# Reading a Helical Surface: Mutations in a Minibinder Against a Streptomyces Cyclodeaminase/Cyclohydrolase Domain

The surface that this binder covers is built from helices, and its chemistry is mixed. One stretch is rich in acidic side chains, with a few greasy and aromatic ones between them. A second stretch offers a pair of arginines, then a leucine, a tyrosine and a glutamate. A binder here has to satisfy charge and bury nonpolar surface at once.

The target is the cyclodeaminase/cyclohydrolase domain-containing protein from Streptomyces, and the sequence shown may be one domain of it. The binder is a minibinder of 63 residues.

Target sequence: MDTAKFLSMDQGVAAVWAAGLAGFASAAGAAVGAGLAARGARVQLLQQSELDKRSREEERRRQHDEWRRQNCLTFQAKLGEAIDALDELIYTLSDGQQASEARDKLRKAEGAVLRGHYDLVVVCEVAELERISGTALRLLEQALFAIDALRRDPLHVTNPDSPLNQHWLDQRRGLLGAYEMFSKALPQVLSAS

Starting design: MTFKSAYLQFSVGKIERQYASGELSEAQARKKMKFILNLLAKEYKGMGDAETEREIADLLRRL

Here is the predicted structure of the unmutated complex.
Amino acid sequence: MDTAKFLSMDQGVAAVWAAGLAGFASAAGAAVGAGLAARGARVQLLQQSELDKRSREEERRRQHDEWRRQNCLTFQAKLGEAIDALDELIYTLSDGQQASEARDKLRKAEGAVLRGHYDLVVVCEVAELERISGTALRLLEQALFAIDALRRDPLHVTNPDSPLNQHWLDQRRGLLGAYEMFSKALPQVLSAS
Amino acid sequence: MTFKSAYLQFSVGKIERQYASGELSEAQARKKMKFILNLLAKEYKGMGDAETEREIADLLRRL
């Protein structure tokens, strides 16, 4: 089932081989202390082998669907955190405070969205969500450039007629739209298994 | 409270959790909520989402 999980086990736990061999049938196993389990699978082979194969395939599909759901939900959360980080930076600038903490939070949030997009593209298999996540990442990068221009002169942040402020709001609105589009498309993945 | 806008639900929920955890005082949470809701009202107006804009206006009146 989870070979990666098995490989991370503590060295003191019995990856140990036992007298007379031990373990369960995982042919790939796992240090497979496993000869007897493999032999048992072979002895009962014909009909049980086919049923076991179908059962394993079904479980792998469930695990993949769950992994897909988790990555999509994680991307949504990371994108929400990035938009919130942008809002906190604007709030900090409008309040006249030092922005270094808010900027660091924003850089981390952008990195998380980038990683989330990459992970999602590997696992999602839903072209619409992949496209929306890529669009959101590009819009986030554009929003970062726009906010960088604003922070050079914070008076623009509080001036609704500033062209820099209006440009920033347009970029942020696009990013918010991508969040809403992703959120609306998300039930397709959550219910499609 | 449940909103039709996914981001509004995310954003309001986050501020409420920050207040409940003690990360924000009541005054800080109210100030942040007013700032964020005013920003979002402009954005949803620009998107043509009158229902969400109205929900935001209702929230602002209760603050």
């Amino acid at each position: 089932m989870d070979t990666a999980k098995f490989l991370s086990m503590d060295q003191g736990v019995a990856a140990v081989w036992a007298a007379g061999l031990a373990g369960f049938a995982s042919a790939a196993g796992a240090a497979v202390g496993a000869g007897l389990a493999a032999r048992g699978a072979r002895v009962q082979l014909l009909q049980q082998s086919e049923l076991d194969k179908r059962s394993r395939e079904e479980e792998r599909r469930r695990q993949h669907d769950e992994w897909r759901r988790q990555n999509c939900l994680t991307f949504q959360a990371k994108l929400g955190e990035a938009i919130d980080a942008l809002d906190e930076l604007i709030y900090t600038l409008s309040d006249g405070q030092q922005a270094s903490e808010a900027r660091d939070k924003l850089r981390k949030a952008e990195g998380a969205v980038l990683r989330g997009h990459y992970d999602l593209v590997v696992v999602c298999e839903v072209a619409e969500l992949e496209r929306i996540s890529g669009t959101a990442l590009r819009l986030l990068e554009q929003a970062l450039f726009a906010i960088d221009a604003l922070r050079r002169d914070p008076l623009h942040v509080t001036n609704p007629d500033s062209p820099l402020n209006q440009h920033w709001l347009d970029q942020r609105r696009g990013l918010l739209g991508a969040y809403e589009m992703f959120s609306k498309a998300l039930p397709q993945v959550l219910s499609a298994s | 409270m449940t909103f039709k806008s996914a981001y509004l639900q995310f954003s309001v929920g986050k501020i409420e959790r920050q207040y409940a955890s003690g990360e924000l005082s009541e005054a800080q949470a109210r100030k942040k909520m007013k700032f964020i809701l005013n920003l979002l009202a402009k954005e949803y107006k620009g998107m043509g989402d009158a229902e969400t804009e109205r929900e935001i206006a209702d929230l602002l009146r209760r603050l």

The acidic stretch of the target runs from G80 to D95, and the second stretch from R172 to E180. The binder meets them mainly with helix 1 and helix 2. Every structure here is modelled, and every gain, loss or tie is a computed estimate, not a measurement.

Each variant below carries two mutations and is compared with the reference, the best design so far. The starting design is the first reference.

## F3E and E23A

Problem: F3 and E23 both sit in binder loops. What happens when F3 becomes acidic and E23 loses its charge?

Solution: The variant is a poorer predicted binder, so the reference stays. Neither original residue has a steady contact with the target, and the variant's modelled pose is not dependable. The contacts leave this result unexplained.

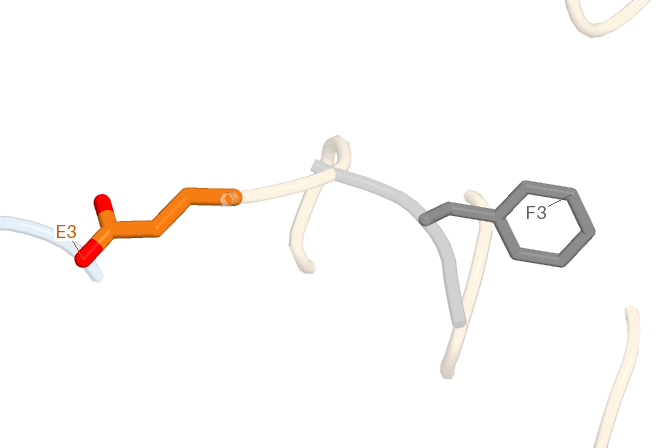
F3E, with the old side chain in gray and the new one in orange; no target residue (blue) is close enough to be drawn. Here and below, any dashes link polar atoms that lie close in one sampled model; a bond that most other predictions lack is treated as absent in the text.

## K31F and Y44N

Problem: Both positions are on helix 2 of the binder. Can K31 become aromatic while Y44 becomes a small polar residue?

Solution: Predicted affinity decreases, and the reference is kept. K31 packs against the target's Y91 and forms a salt bridge with its D95, while Y44 packs on L176 and hydrogen-bonds to E180. The variant has no reliable pose. A likely reason is that phenylalanine cannot replace lysine's charge beside D95.

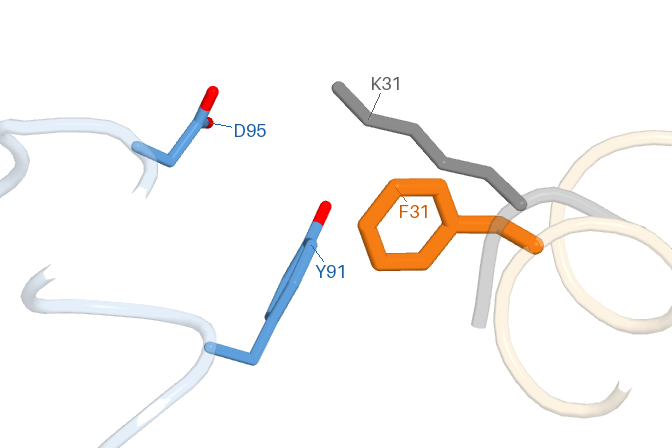
K31F near the target's Y91 and D95.

## S5T and Y7D

Problem: S5 lies in a loop, and Y7 follows it on helix 1. Does the binder accept a slightly larger S5 and an acidic residue at position 7?

Solution: Predicted binding is weaker, and the reference does not change. In the reference, S5 hydrogen-bonds to the target's E180. Y7 packs on G80, I83, L176 and Y179, hydrogen-bonds to D87, and uses its backbone to hydrogen-bond to E180. No trustworthy pose replaces these contacts. Aspartate probably suits the spot badly because it has no ring and adds negative charge near D87.

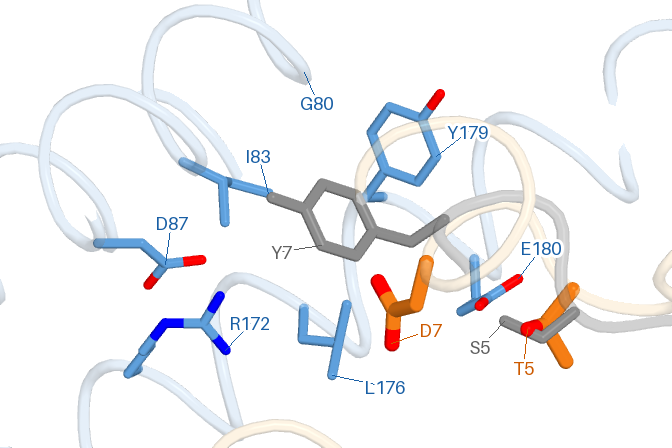
S5T and Y7D on the earlier design's pose, with the target's G80, I83, D87, R172, L176, Y179 and E180.

## Y7H and I36M

Problem: Histidine keeps a ring at position 7, on helix 1, and methionine keeps a nonpolar side chain at position 36, on helix 2. Are these milder swaps tolerated?

Solution: This variant is a poorer predicted binder too, so it is set aside. Y7 has the contacts described above, and I36 packs on the target's D87. The model finds no settled arrangement for the new pair. Histidine's smaller, more polar ring may fill the greasy part of the Y7 site less well.

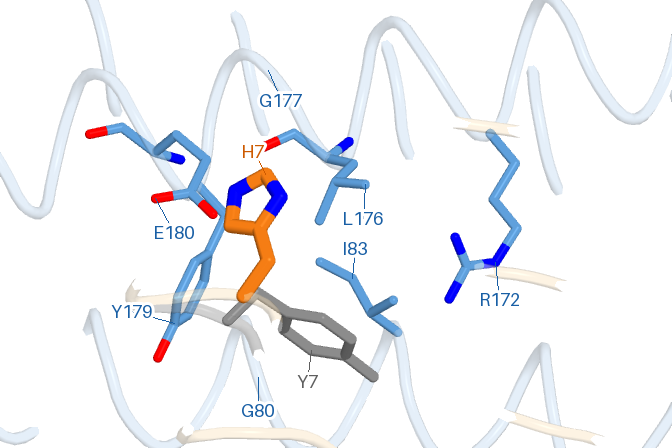
Y7H on the earlier design's pose, with the target's G80, I83, R172, L176, G177, Y179 and E180.

## L40A and K42M

Problem: L40 and K42 are on helix 2. What if one is trimmed and the other loses its charge?

Solution: Predicted affinity is lower, and the reference holds. The original contacts are slight: L40 just reaches the target's R172 and L176, and K42 just reaches R173. The variant's pose is uncertain, and such thin contacts do not really explain the drop.

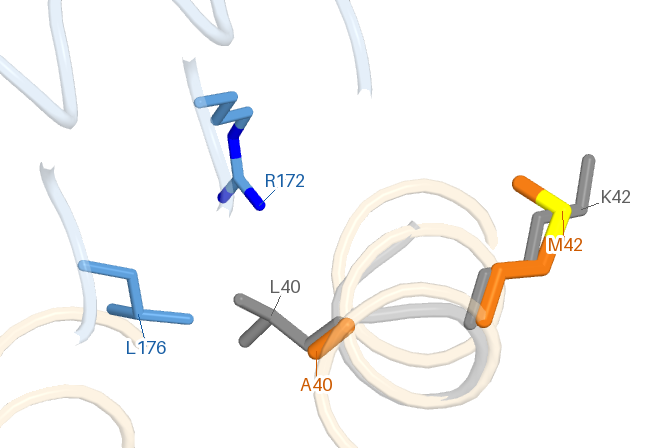
L40A and K42M near the target's R172 and L176.

## A6S and L40P

Problem: A6 is at the start of helix 1, and L40 is within helix 2. Can the first take a hydroxyl and the second a proline?

Solution: The predicted binding is weaker, and the reference remains. A6 contributes a backbone hydrogen bond to the target's E180, and L40 only grazes R172 and L176. The new interface is not modelled with confidence. Proline commonly disrupts helices, which may be the trouble here.

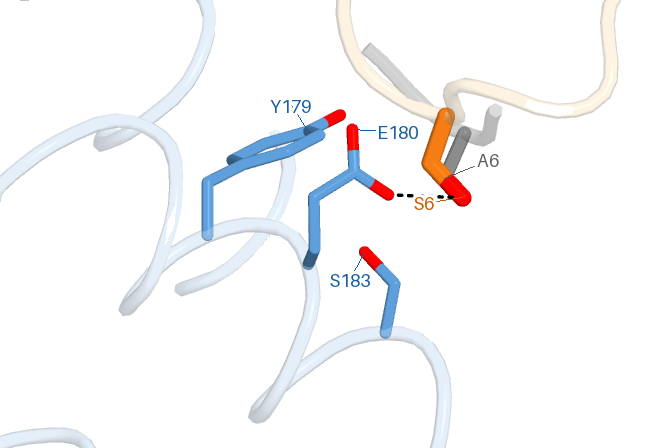
A6S near the target's Y179, E180 and S183.

## L40A and Y44P

Problem: Here L40A returns, now joined by a proline at Y44, one helical turn further on. How does helix 2 cope?

Solution: It is a poorer predicted binder, and the reference is unchanged. Y44's packing on the target's L176 and its hydrogen bond to E180 have no dependable replacement. Proline offers neither an aromatic ring nor a hydroxyl, a plausible reason for the loss.

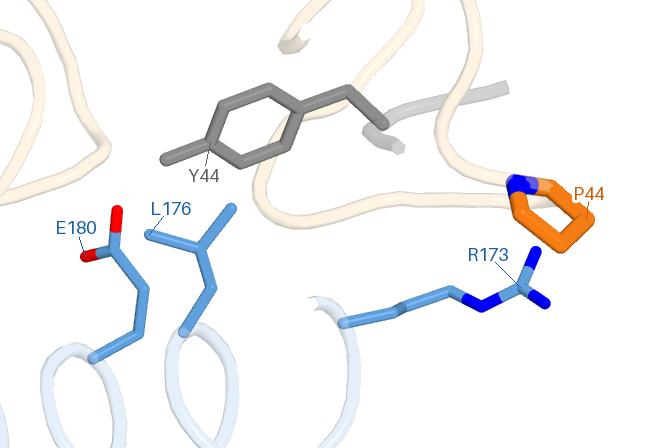
Y44P on the earlier design's pose, with the target's R173, L176 and E180.

## K14N and K32D

Problem: Two lysines change, K14 on helix 1 and K32 on helix 2. One becomes neutral and the other acidic. Does the interface need their positive charge?

Solution: Predicted affinity decreases by a large margin, and the reference stays. K14 forms salt bridges with the target's E81 and D84, although it also sits near the like-charged K105. K32 pairs with E88. The variant yields no reliable pose. The probable cause is charge: one lysine's is removed, and the other's is reversed in front of an acidic residue.

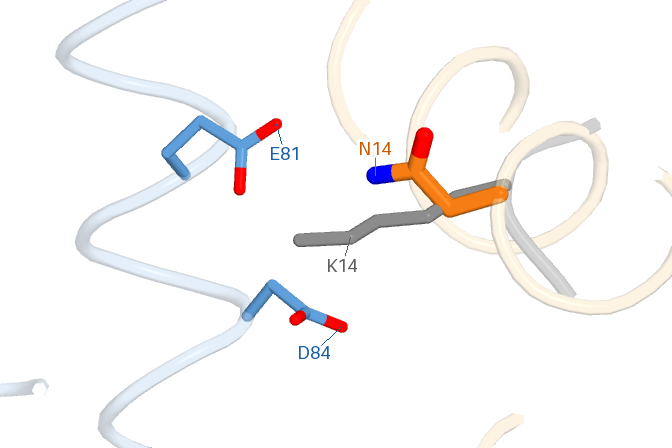
K14N on the earlier design's pose, with the target's E81 and D84.

## F35W and M47Q

Problem: Both residues are on helix 2. What does a larger aromatic at position 35 do when M47 turns polar?

Solution: Predicted affinity is about level, so the reference is not replaced. F35 packs on the target's I90 and Y91, and W35 keeps both and adds D87. M47 packs on R173 and L176, whereas Q47 only grazes R173. The wider aromatic contact may offset the lost nonpolar packing, but the pair cannot show this.

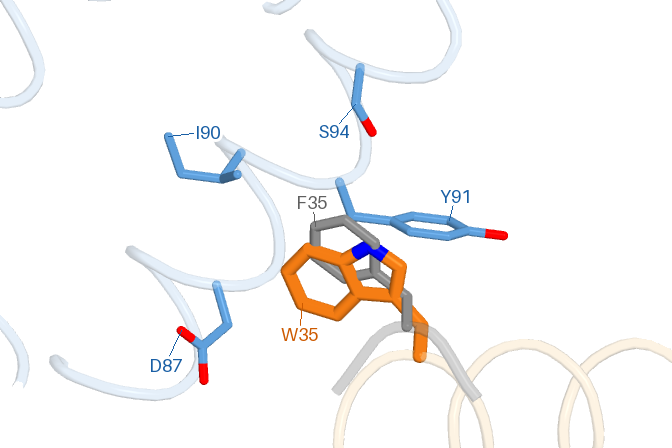
F35W near the target's D87, I90, Y91 and S94.

## F3E and L40N

Problem: F3E appears again, this time with a polar side chain at position 40 of helix 2. Does asparagine suit a place next to the target's second stretch?

Solution: This is a far better predicted binder, and it becomes the new reference. E3 still makes no steady contact. N40 hydrogen-bonds to the target's R172, where L40 had only slight contact. Nearby, E43 now packs on L169 and no longer on L176. The new hydrogen bond is a reasonable explanation, since alanine and proline side chains cannot form one, but F3E's share is unknown.

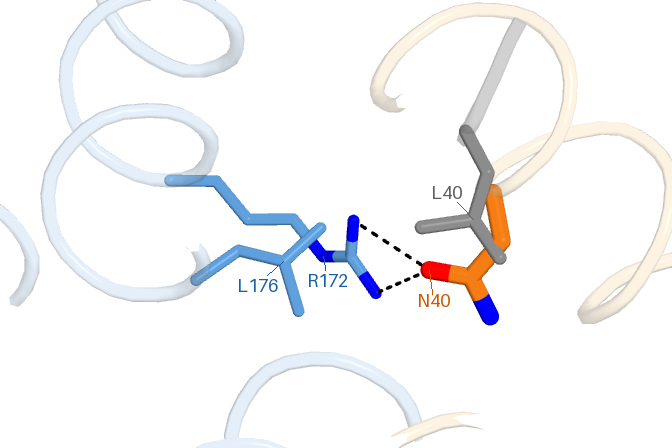
L40N near the target's R172 and L176.

## E43L and Y44W

Problem: These neighbors on helix 2 become a nonpolar residue and a larger aromatic. Is more greasy surface useful here?

Solution: Predicted binding is much weaker, and the reference stands. E43 packs on the target's L169, R172 and R173, forms salt bridges with both arginines, and its side chain hydrogen-bonds to the backbone of R173. Y44 packs on L176 and E180 and hydrogen-bonds to E180. No firm pose emerges for the variant. Tryptophan's bulk may not fit where tyrosine does, though the pairing leaves this open.

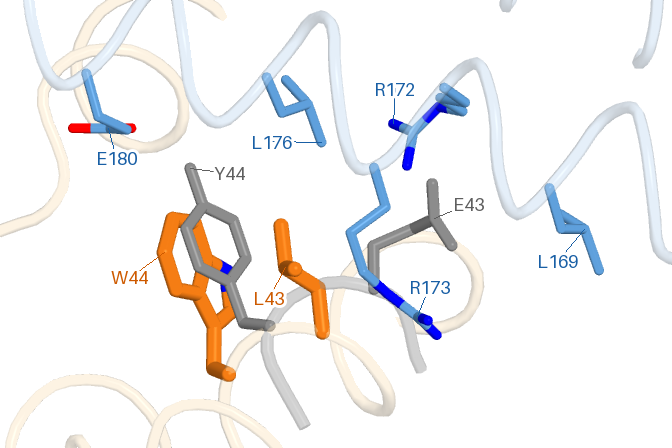
E43L and Y44W near the target's L169, R172, R173, L176 and E180.

## Y7K and Y44A

Problem: Two tyrosines, one on each main helix, lose their rings. Could a lysine at position 7 make use of the acidic surroundings?

Solution: The variant is a far poorer predicted binder, and the reference is retained. Y7 packs on the target's I83, L176 and Y179 and hydrogen-bonds to D87, while Y44 serves L176 and E180. The variant's placement is unreliable. Losing two aromatic rings is the likeliest reason, and lysine's charge evidently does not compensate in the prediction.

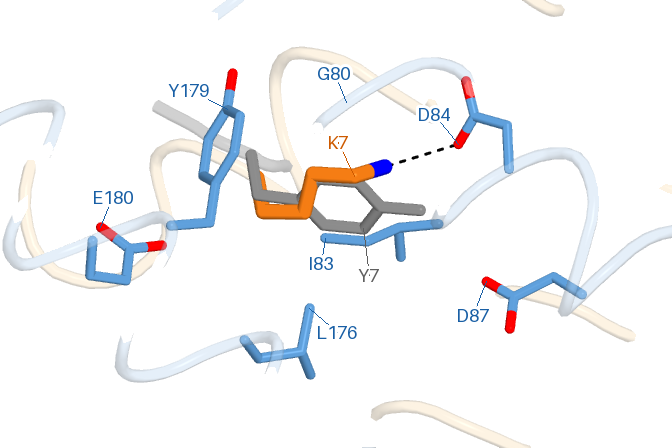
Y7K near the target's G80, I83, D84, D87, L176, Y179 and E180.

## E16Y and M47Y

Problem: E16 is on helix 1, without a steady target contact, and M47 is on helix 2. What do two new tyrosines bring?

Solution: Predicted affinity falls sharply, so the reference stays, even though contacts are gained. Y47's side chain hydrogen-bonds to the backbone of the target's R173 and G177, and it still packs on R173 and L176. Y7 gains a side-chain hydrogen bond to the backbone of D84, and L39 packs on D87. Meanwhile E43 loses its packing on L169 and R172 and its salt bridge with R172. Y16 touches nothing steadily. This tally does not account for so large a fall.

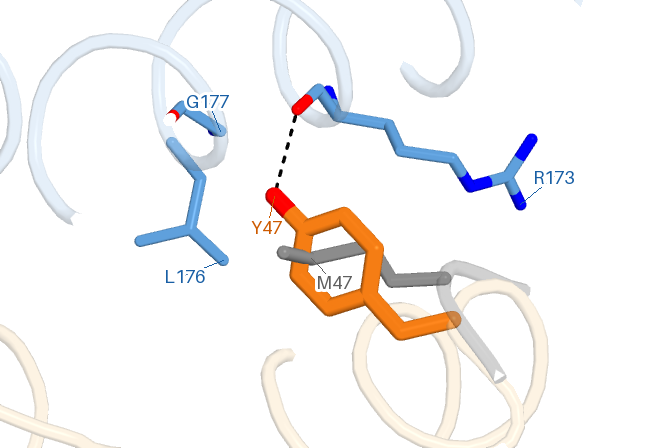
M47Y near the target's R173, L176 and G177.

## K32A and R62F

Problem: K32 on helix 2 loses its charge, while R62, on helix 3 and away from any steady contact, becomes aromatic. Is a neutral residue enough at position 32?

Solution: Predicted binding is far weaker, and the reference is kept. K32 packs on the target's E88 and Y91 and forms a salt bridge with E88. The variant has no dependable pose. Alanine is too short and uncharged to pair with E88, which probably matters.

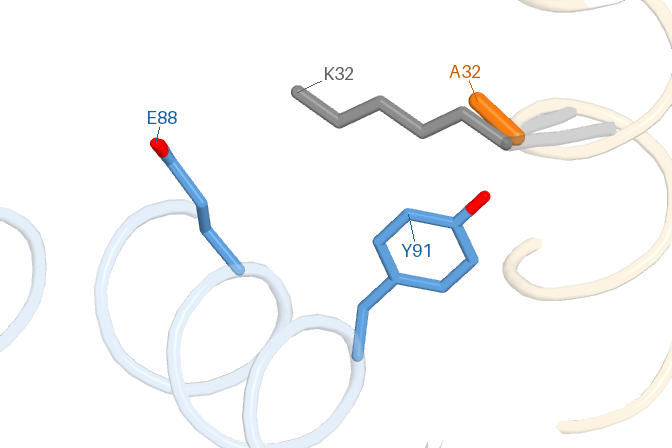
K32A near the target's E88 and Y91.

## Y7F and E43A

Problem: Y7 on helix 1 loses only its hydroxyl, and E43 on helix 2 shrinks to alanine. Can the interface spare these polar groups?

Solution: The variant is a better predicted binder and becomes the reference. F7 still packs on the target's I83, L176 and Y179, but the hydrogen bonds from Y7 to D87 and E180 are gone, as is A6's backbone bond to E180. A43 keeps only packing on R173, without E43's salt bridges, and L39 gains packing on D87. The nonpolar ring at position 7 may count for more than its hydroxyl. The contacts do not show why losing E43's charge is tolerated.

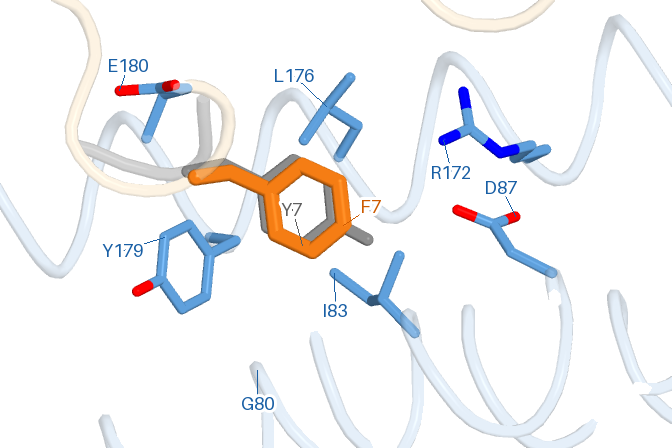
Y7F near the target's G80, I83, D87, R172, L176, Y179 and E180.

## K32E and G46R

Problem: Both positions are on helix 2. One mutation reverses a charge, and the other puts a long, positive side chain where there was none. How does the target respond?

Solution: Predicted affinity is much lower, and the reference does not move. K32 pairs with the target's E88 and packs on Y91, while G46 lies just within reach of R173. The model loses a confident interface. Each mutation places like charge near like, E32 by E88 and R46 by R173, so repulsion is a fair inference.

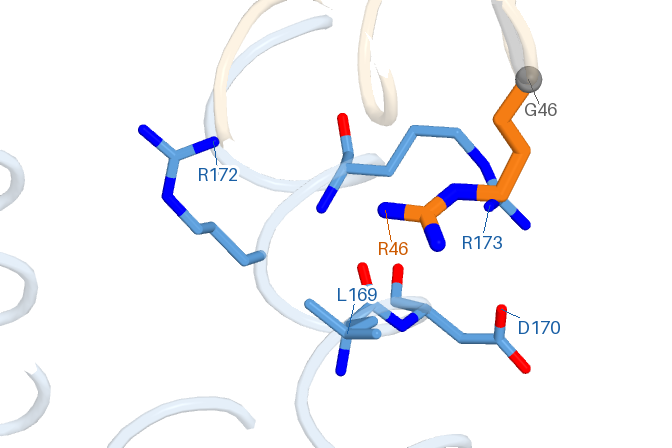
G46R on the earlier design's pose, with the target's L169, D170, R172 and R173.

## F10N and M33Q

Problem: F10 on helix 1 and M33 on helix 2 are both nonpolar, and both become polar amides. Is their greasy character needed?

Solution: Predicted affinity increases, and this variant is the new reference. F10 packs on the target's G80, E81 and D84, but N10 has no steady contact. M33 has none before or after the change, and L39 loses its packing on D87. With contacts only lost, the interface does not explain the gain.

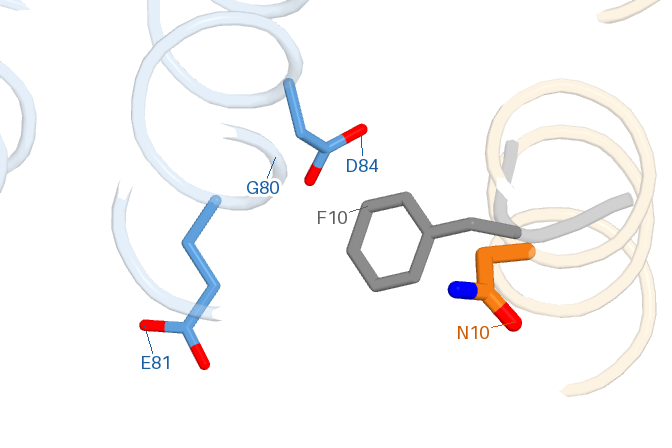
F10N near the target's G80, E81 and D84.

## K32E and Y44F

Problem: The charge reversal at K32 returns, now with Y44 losing only its hydroxyl. Does phenylalanine work at position 44?

Solution: The variant is a far poorer predicted binder, and the reference stays. K32's salt bridge with the target's E88 and Y44's hydrogen bond to E180 are both at stake, and no settled pose appears. An acidic residue facing E88 is the simplest explanation, so Y44F cannot be judged alone.

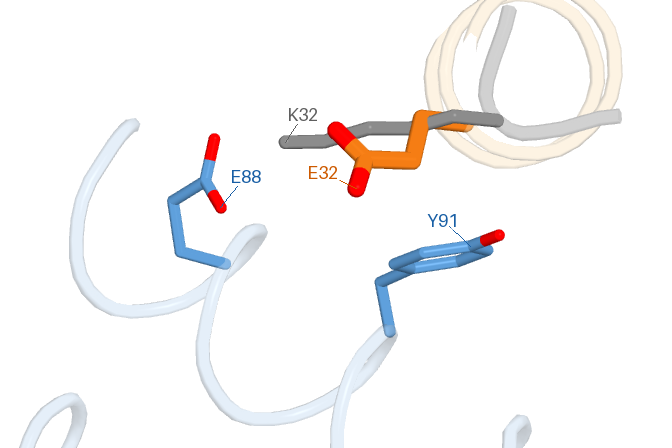
K32E on the earlier design's pose, with the target's E88 and Y91.

## The final design

The best design carries F3E, Y7F, F10N, M33Q, L40N and E43A. It is a far better predicted binder than the starting design, and its interface is modelled with confidence.

Final design: MTEKSAFLQNSVGKIERQYASGELSEAQARKKQKFILNLNAKAYKGMGDAETEREIADLLRRL

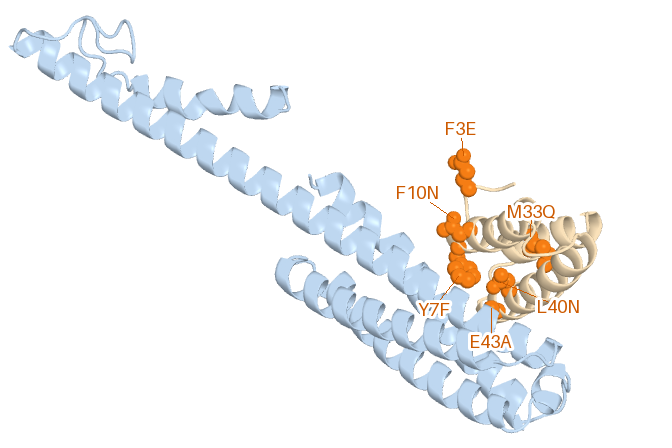
The whole final complex, with the target in pale blue, the binder in pale orange, and the side chains that differ from the start as orange spheres.

## What this target wants from a binder

The predictions favor lysines facing the target's acidic stretch. In the final model, K14 and K32 pair with E88, and K31 with D95. Every variant that neutralizes or reverses one of these charges scores worse in prediction, though always with a second mutation present. Position 32 has the strongest case, since aspartate, alanine and glutamate all come with large losses.

They also favor aromatic side chains at three positions. Position 7 suits a nonpolar ring against I83, L176 and Y179: phenylalanine appears in a better variant, while aspartate, histidine and lysine appear in poorer ones. Position 35 takes phenylalanine, and tryptophan looks similar. Position 44 is best left as tyrosine, which meets both L176 and E180; all five replacements tried there come with losses, none tested alone.

Near the arginines, asparagine at position 40 is favored for its hydrogen bond to R172, and alanine is accepted at position 43. Methionine at position 47 packs on R173, G177 and E180. Glutamine there looks neutral alongside F35W, and tyrosine came with a large loss alongside E16Y.

What to avoid, on these predictions, is acidic residues facing E88, proline within helix 2, and probably added positive charge near R173. Polar residues at positions 10 and 33 appear acceptable, but the contacts do not say why. A longer list of contacts is no guarantee either: M47Y gains several and still falls, while Y7F with E43A loses several and rises.